The binder studied here, a nanobody, covers a patch of β-strands and an adjoining acidic loop on a transporter-associated domain-containing protein from unclassified Bacteroidota. Every structure and binding outcome described comes from computational prediction, and none from an assay.

Target sequence: MFGDIEDEYDIEEETEIKLTDNSYIFSARLEVEYLNEKYKLSIPLNDEYETLAGFIIYQHQSIPVLNEKIHVSPYLFTILKGSGSRLDEVKIEIDE

Starting nanobody, numbered sequentially rather than by an antibody scheme: EVQLVESGGGLVQAGGSLRLSCVASGIILSNSATAWYRQPPGNERDWVATIYRERTFDADSVKGRFTVSRDNAKNTLYLQMNSLEPEDTATYYCWDQKKDIWGQGTLVTVSS

This is the structural model for those sequences.
């Protein structure tokens, strides 16, 4: 038994939460193409990135910090989890 | 056979408090994102709050007033509603994301 209590039995599952038709919380490791298909989103596809983290960094031209808001119309991304070297989780809000 | 049943709704005075319950059967709530929504009379269903594992998310309109929680032993989702306002009048529904199922709702009426 490796010590810590029970948090590790679900630690591998990527966060994928729909709040409303216009708001979501996703692991930044999820693929853009998957998210577009499943949630009817239109996040641009590009050979320079595959994941939501990759898209955000590509658009922002740097790694955003915790709680930073990145606006890429019609999307607003809020960084919920990450470190100085990667993004882990973001909230997406869709403006109309 | 998978079922969500809300209860605890009723008539309450403005400024009052109410606690809603959503009992699940045929599904384990702790394995899913589960949420409260509400539908005001004549309006669309609005998101209220979500619990996923030990994290909670709530709509700005209820932040600081409503608290979502879950009792895993009872497989029950709760919504504690404080400082109720007439605008909180709605039918409240619980929703399970994994199975994409809704309860039948419980009516909350807040009088001034």
């Amino acid at each position: 038994m490796f010590g810590d209590i029970e948090d590790e039995y679900d630690i591998e599952e990527e966060t994928e939460i729909k709040l409303t038709d216009n708001s979501y919380i996703f692991s930044a490791r999820l693929e853009v193409e998957y998210l577009n298909e499943k949630y009817k989103l239109s996040i641009p596809l590009n050979d320079e990135y595959e994941t939501l983290a990759g898209f955000i960094i590509y658009q922002h031209q740097s790694i955003p910090v915790l709680n930073e808001k990145i606006h890429v119309s019609p999307y607003l991304f809020t960084i919920l989890k990450g470190s100085g070297s990667r993004l882990d989780e973001v909230k997406i809000e869709i403006d109309e | 056979e998978v079922q969500l049943v809300e209860s605890g709704g009723g008539l309450v005075q403005a400024g009052g408090s109410l606690r809603l319950s959503c009992v699940a059967s045929g599904i384990i709530l702790s394995n899913s994102a589960t949420a409260w929504y509400r539908q005001p009379p004549g309006n669309e269903r609005d998101w209220v709050a979500t619990i996923y594992r030990e994290r909670t998310f709530d709509a700005d309109s209820v932040k600081g007033r409503f608290t979502v929680s879950r009792d895993n032993a009872k497989n029950t989702l709760y919504l504690q509603m404080n400082s109720l306002e007439p605008e909180d009048t709605a039918t409240y529904y619980c929703w399970d994301q994994k199975k994409d199922i809704w309860g039948q709702g419980t009516l909350v009426t807040v009088s001034s």

The target's strands present hydrophobic I17, L19 and I25 alongside charged K81 and E89, while the loop carries E13 and T15. The binder meets this surface largely through CDR2. Its framework Y37 and W47 engage target L19, and its CDR3 residue Q97 hydrogen-bonds to the backbone of target E16 and K18. Each design is made from, and compared with, the best so far, called the template.

The first design makes three CDR2 substitutions: Y to W at position 52, R to K at position 53 and F to Y at position 57. Originally, Y52 rests on target I17, R53 pairs with target E13, and F57 lies against target I17 and I25. Together the substitutions improve predicted binding, and this design becomes the template. W52 extends to target E13 and T15, K53 hydrogen-bonds to the E13 backbone, and Y57 adds packing on target L80 and E89 and a hydrogen bond to E89. Broader coverage plausibly helps, although no single substitution can be credited.

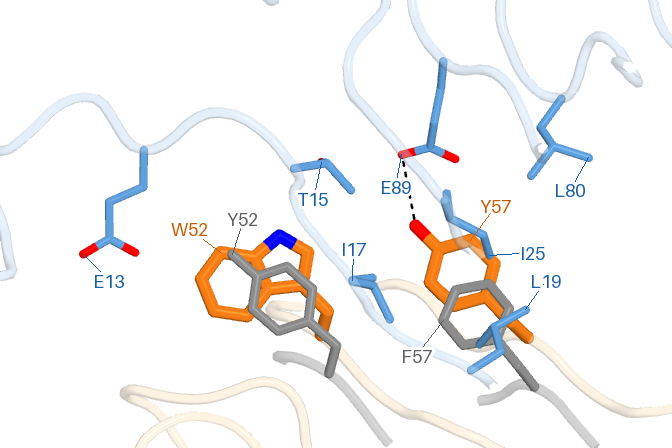
F to Y at position 57 and Y to W at position 52, with old side chains gray, new ones orange and target residues, including E13, I17 and E89, blue. Here and below, any dashes link polar atoms that lie close in one sampled model; the text counts only contacts that most of the models share.

Next comes R to Q at position 55, where the CDR2 arginine forms a salt bridge with target E89 but sits near the like-charged K81. The modelled variant binds less favorably than the template. Q55 hydrogen-bonds to target K81, which perhaps fails to repay the lost salt bridge.

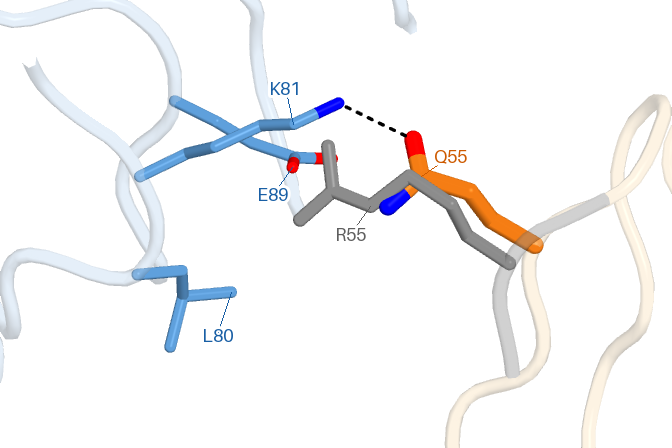
R to Q at position 55, beside target L80, K81 and E89.

Another design combines N to R at position 31, W to R at position 52 and Y to F at position 57. N31, in CDR1, has no stable contact, whereas W52 covers the target's loop and Y57 bonds to target E89. The prediction is weakened binding. R31 only grazes target Y9, R52 hydrogen-bonds to the backbone of target E13 and E14, and F57 retains just target I17 and I25. The new bonds apparently do not offset the losses, which include binder K53's backbone bond.

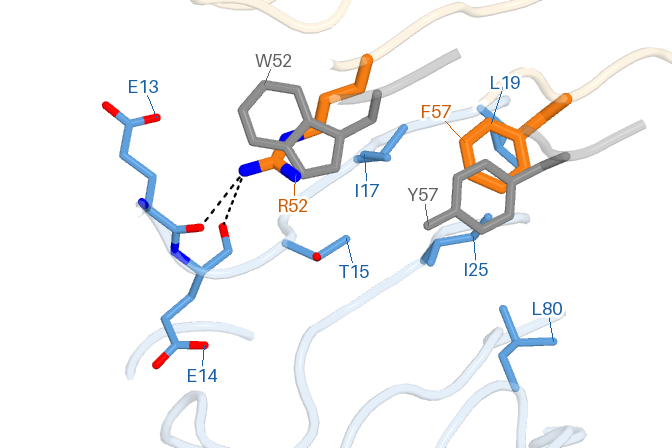
Y to F at position 57 and W to R at position 52, near target E13, E14, I17 and I25.

W to R at position 52 and Y to F at position 57 are then tested alone, replacing two rings that share target I17. Predicted affinity falls sharply, and no reliable binding mode emerges. R31 thus seems to have softened the previous loss, though its faint contact does not explain how.

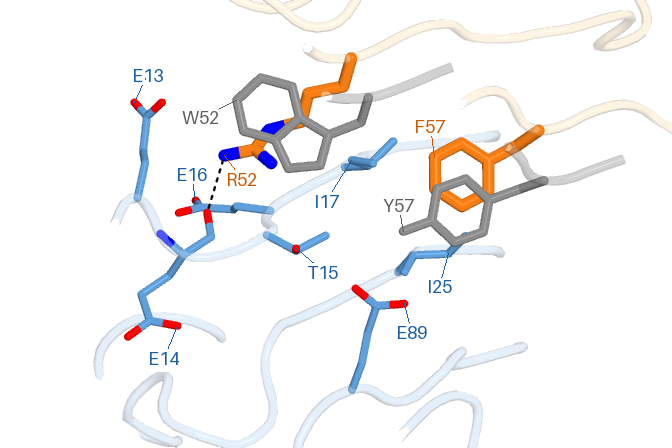
Y to F at position 57 and W to R at position 52, with target E13, I17, I25 and E89.

The substitution R to D at position 55 reverses the charge lying between target K81 and E89. It improves computed binding and is carried into the template. D55 forms a salt bridge with K81, and turning that repulsion into attraction appears to outweigh the new proximity to the like-charged E89.

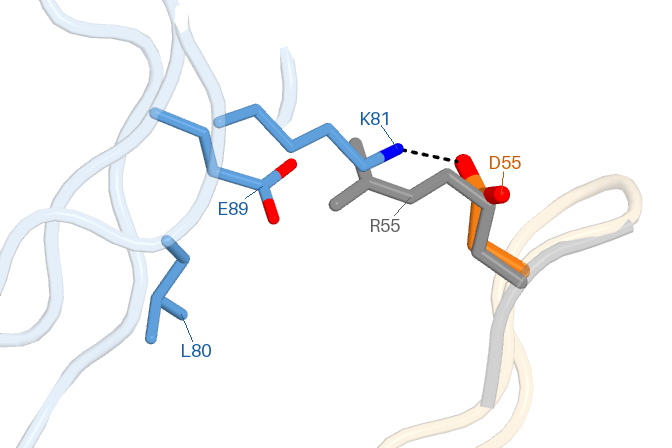
R to D at position 55, beside target L80, K81 and E89.

The next design pairs K to Y at position 53 with Y to A at position 57. In this template K53 pairs with target E12 and bonds to the E13 backbone, while Y57 spans target I17, I25, L80 and E89. The modelled variant binds far less favorably and cannot be placed with confidence. Losing a positive charge by the acidic loop and a ring over the strands could both contribute.

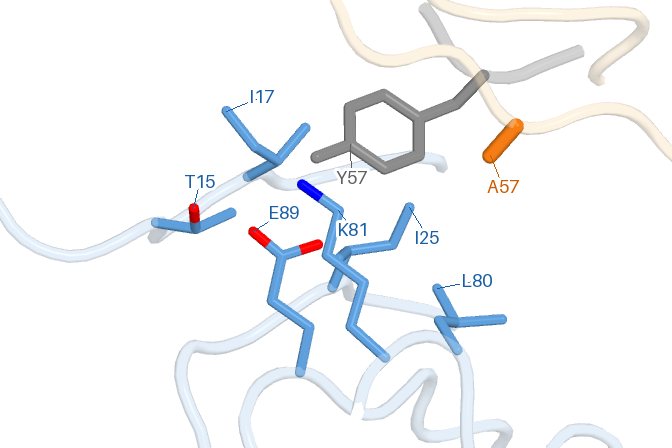
Y to A at position 57, with target I17, I25, L80 and E89.

In CDR1, A to P at position 33 accompanies T to N at position 34. A33 only brushes target I17, and T34 makes no lasting contact. Binding is predicted to strengthen, and both substitutions enter the template. P33 packs against target I17, N34 stays out of contact, and binder K98 gains a salt bridge to target E13. Proline may fill space and stiffen the loop, but its effect is not separated from that of N34.

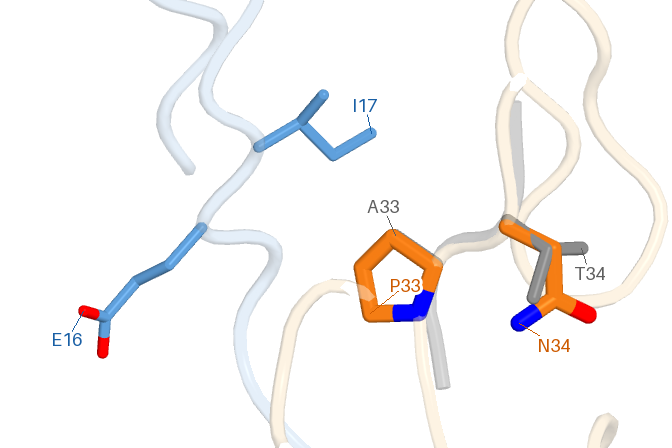
A to P at position 33 and T to N at position 34, near target E16 and I17.

On its own, Y to F at position 57 removes only the hydroxyl that bonds to target E89. Computed affinity drops steeply. F57 still touches target I17 and I25 but leaves L80 and E89, suggesting that the hydroxyl both supplies a bond and holds the ring in place.

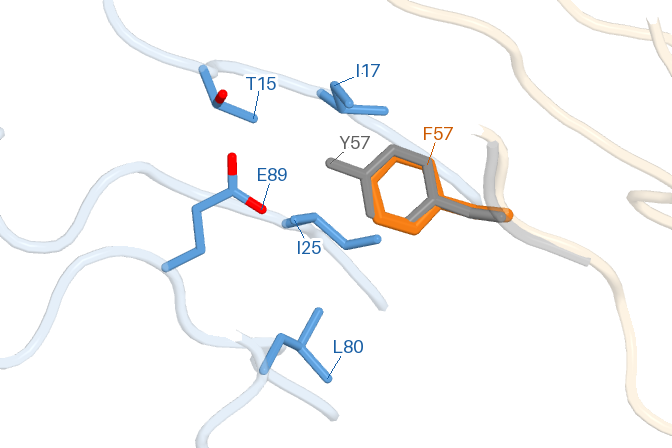
Y to F at position 57, with target I17, I25, L80 and E89.

P to S at position 33 and Y to K at position 57 replace two residues that press on target I17. The pair severely impairs predicted binding, leaving no trustworthy pose. Lysine could in principle pair with target E89, but neither new residue is likely to cover hydrophobic surface as well as its predecessor.

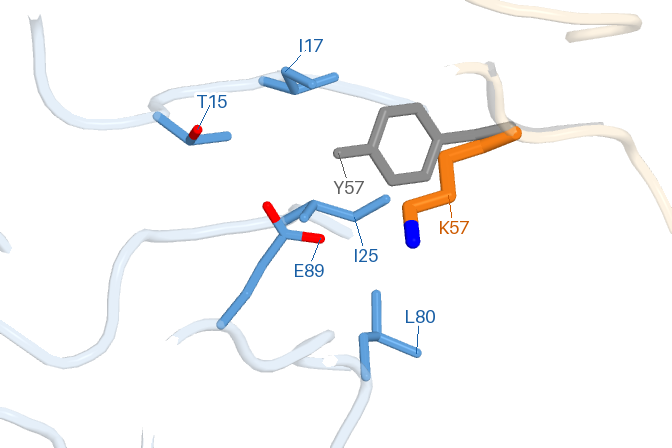
Y to K at position 57, laid onto the earlier design's pose, with target I17, I25 and E89.

W to Y at position 52 restores the starting residue where tryptophan touches target E13, T15 and I17. This variant is modelled to bind far less favorably. Y52 contacts target I17 and I25 but misses the loop, and binder T50 loses its own contact with I17. The larger indole seems necessary to bridge strand and loop.

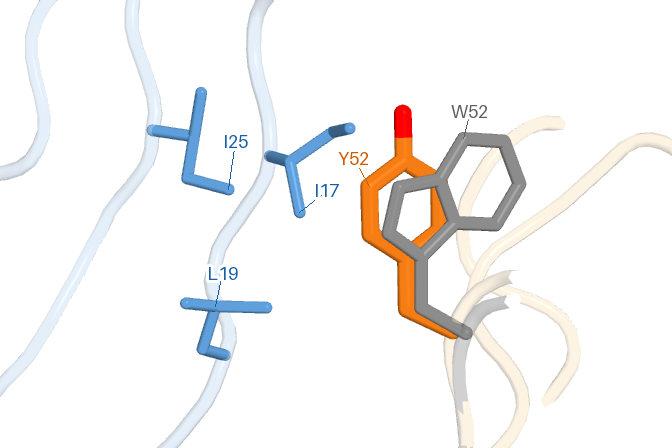
W to Y at position 52, with the old binder laid onto the new pose, near target I17, L19 and I25.

A further design combines W to F at position 52, D to R at position 55 and Y to F at position 57, whose template residues engage the target's loop, K81 and E89, respectively. The prediction is much weaker binding. F52 keeps only target I17, F57 only I17 and I25, and binder T50 and Q97 stop packing on I17. R55 regains its salt bridge to target E89, but also its clash of charges with K81, and apparently cannot compensate.

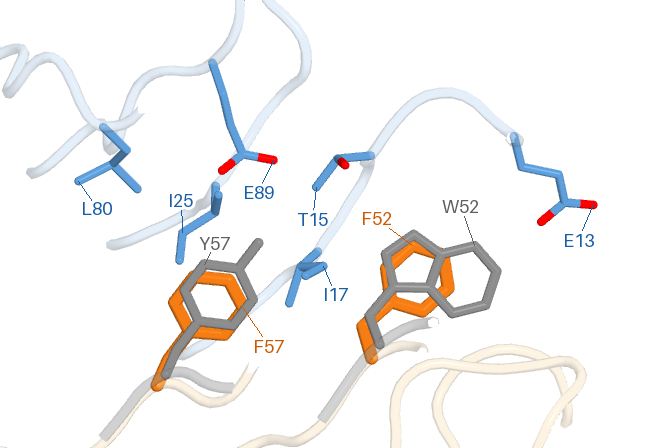
Y to F at position 57 and W to F at position 52, with target E13, T15, I17 and E89.

The same contacts with the target's loop, K81 and E89 are probed by W to R at position 52, D to Y at position 55 and Y to F at position 57. Expected affinity falls greatly, and the complex has no dependable arrangement. The share due to Y55 is unknown, since the other two substitutions already behaved this way in an earlier template.

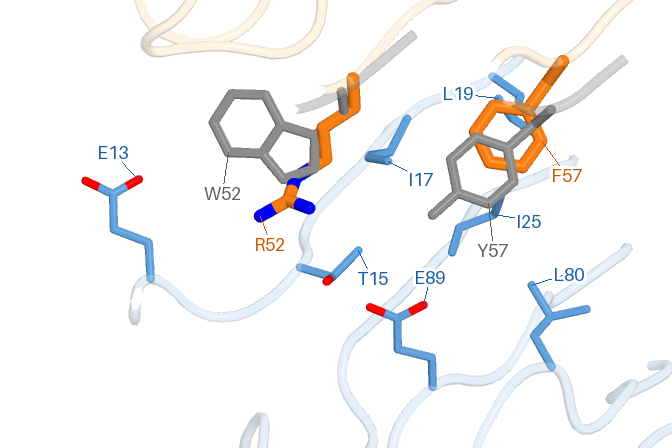
Y to F at position 57 and W to R at position 52, with target E13, I17, L80 and E89.

K to G at position 53 and Y to F at position 57 alter the residues bonded to the target's E13 backbone and E89. They strongly impair predicted binding. G53 makes no persistent contact, and F57 reaches target L80 but not E89. Because F57 alone is so costly, the role of glycine remains uncertain.

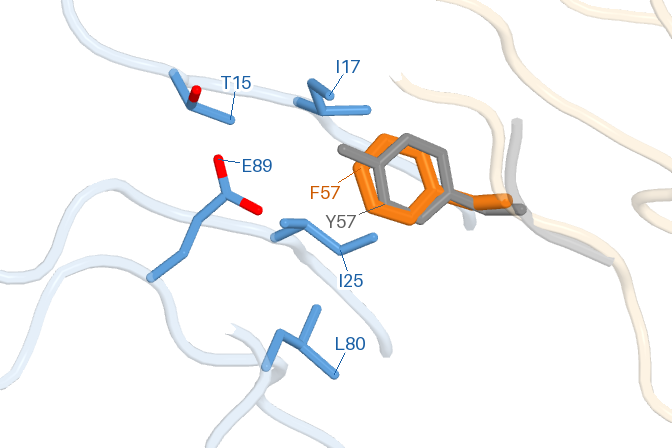
Y to F at position 57, with target T15, I17, I25, L80 and E89.

W to H at position 52 is next paired with Y to F at position 57, changing the rings that reach the target's loop and E89. The modelled variant binds far less favorably. The binder shifts, H52 touches only target I17, F57 loses target E89, and binder K53 gives up its backbone bond. Histidine is probably too small to span the same surface.

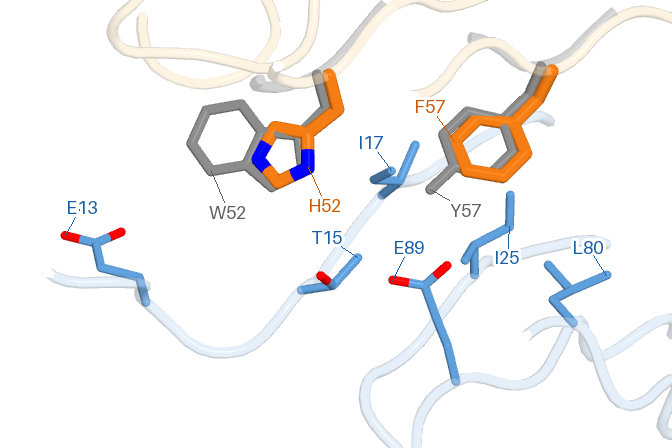
Y to F at position 57 and W to H at position 52, with target E13, T15, I17 and E89.

Another design joins W to H at position 52 with Q to W at position 97. W52 lies across target E13, T15 and I17, while Q97 bonds to the backbone of target E16 and K18 and touches I17. Predicted binding is greatly weakened, with no convincing pose. Tryptophan may be too bulky here and cannot mimic glutamine's amide, although H52 could also account for the loss.

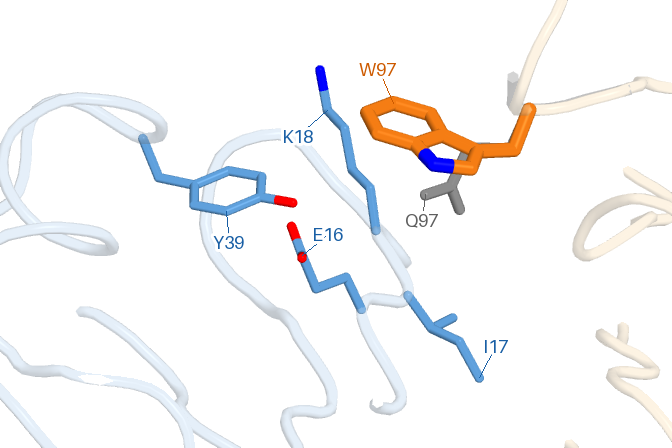
Q to W at position 97, laid onto the earlier design's pose, near target E16, I17 and K18.

D to E at position 55 lengthens the acid that pairs with target K81 near E89. Computed affinity falls sharply. E55 still forms the salt bridge, so the contacts do not explain the result; the longer, more flexible side chain may simply fit less well.

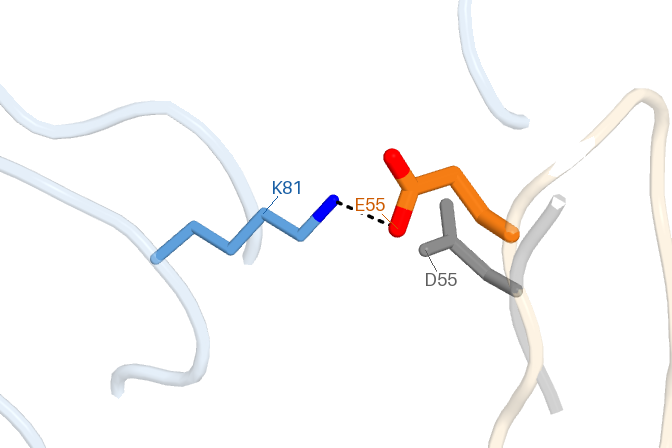
D to E at position 55, beside target K81.

The best design overall therefore carries P33, N34, W52, K53, D55 and Y57. It is predicted to bind far better than the starting nanobody, with a confidently modelled interface.

Final sequence: EVQLVESGGGLVQAGGSLRLSCVASGIILSNSPNAWYRQPPGNERDWVATIWKEDTYDADSVKGRFTVSRDNAKNTLYLQMNSLEPEDTATYYCWDQKKDIWGQGTLVTVSS

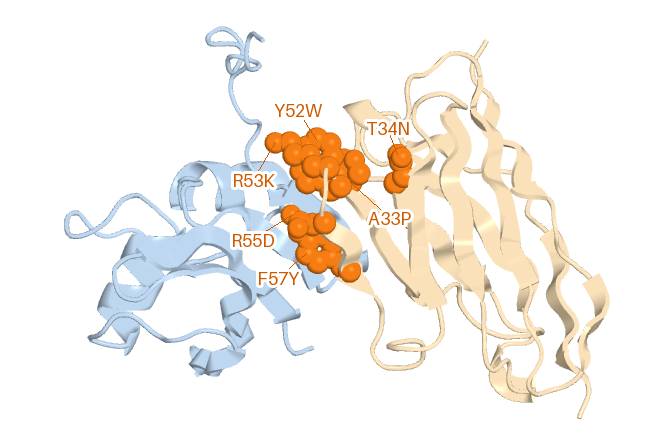
The final complex, with the target pale blue, the binder pale orange and side chains that differ from the start as orange spheres.

For this target, the predictions favor a binder that surrounds target I17 with close packing, here from P33, T50, W52, Y57 and Q97, and adds polar contacts around it. The clearest preferences lie in CDR2: tryptophan at position 52 to reach the target's loop, tyrosine at position 57 to cover target I25 and L80 while bonding to E89, and a short acid at position 55 facing target K81. Binder K53 and K98 engage target E13, and Y37 and Q97 bond to the target's strand backbone, although their individual contributions are untested. The predictions argue against smaller rings at position 52, against losing the hydroxyl at position 57, and against glutamine, arginine or even glutamate in place of aspartate at position 55.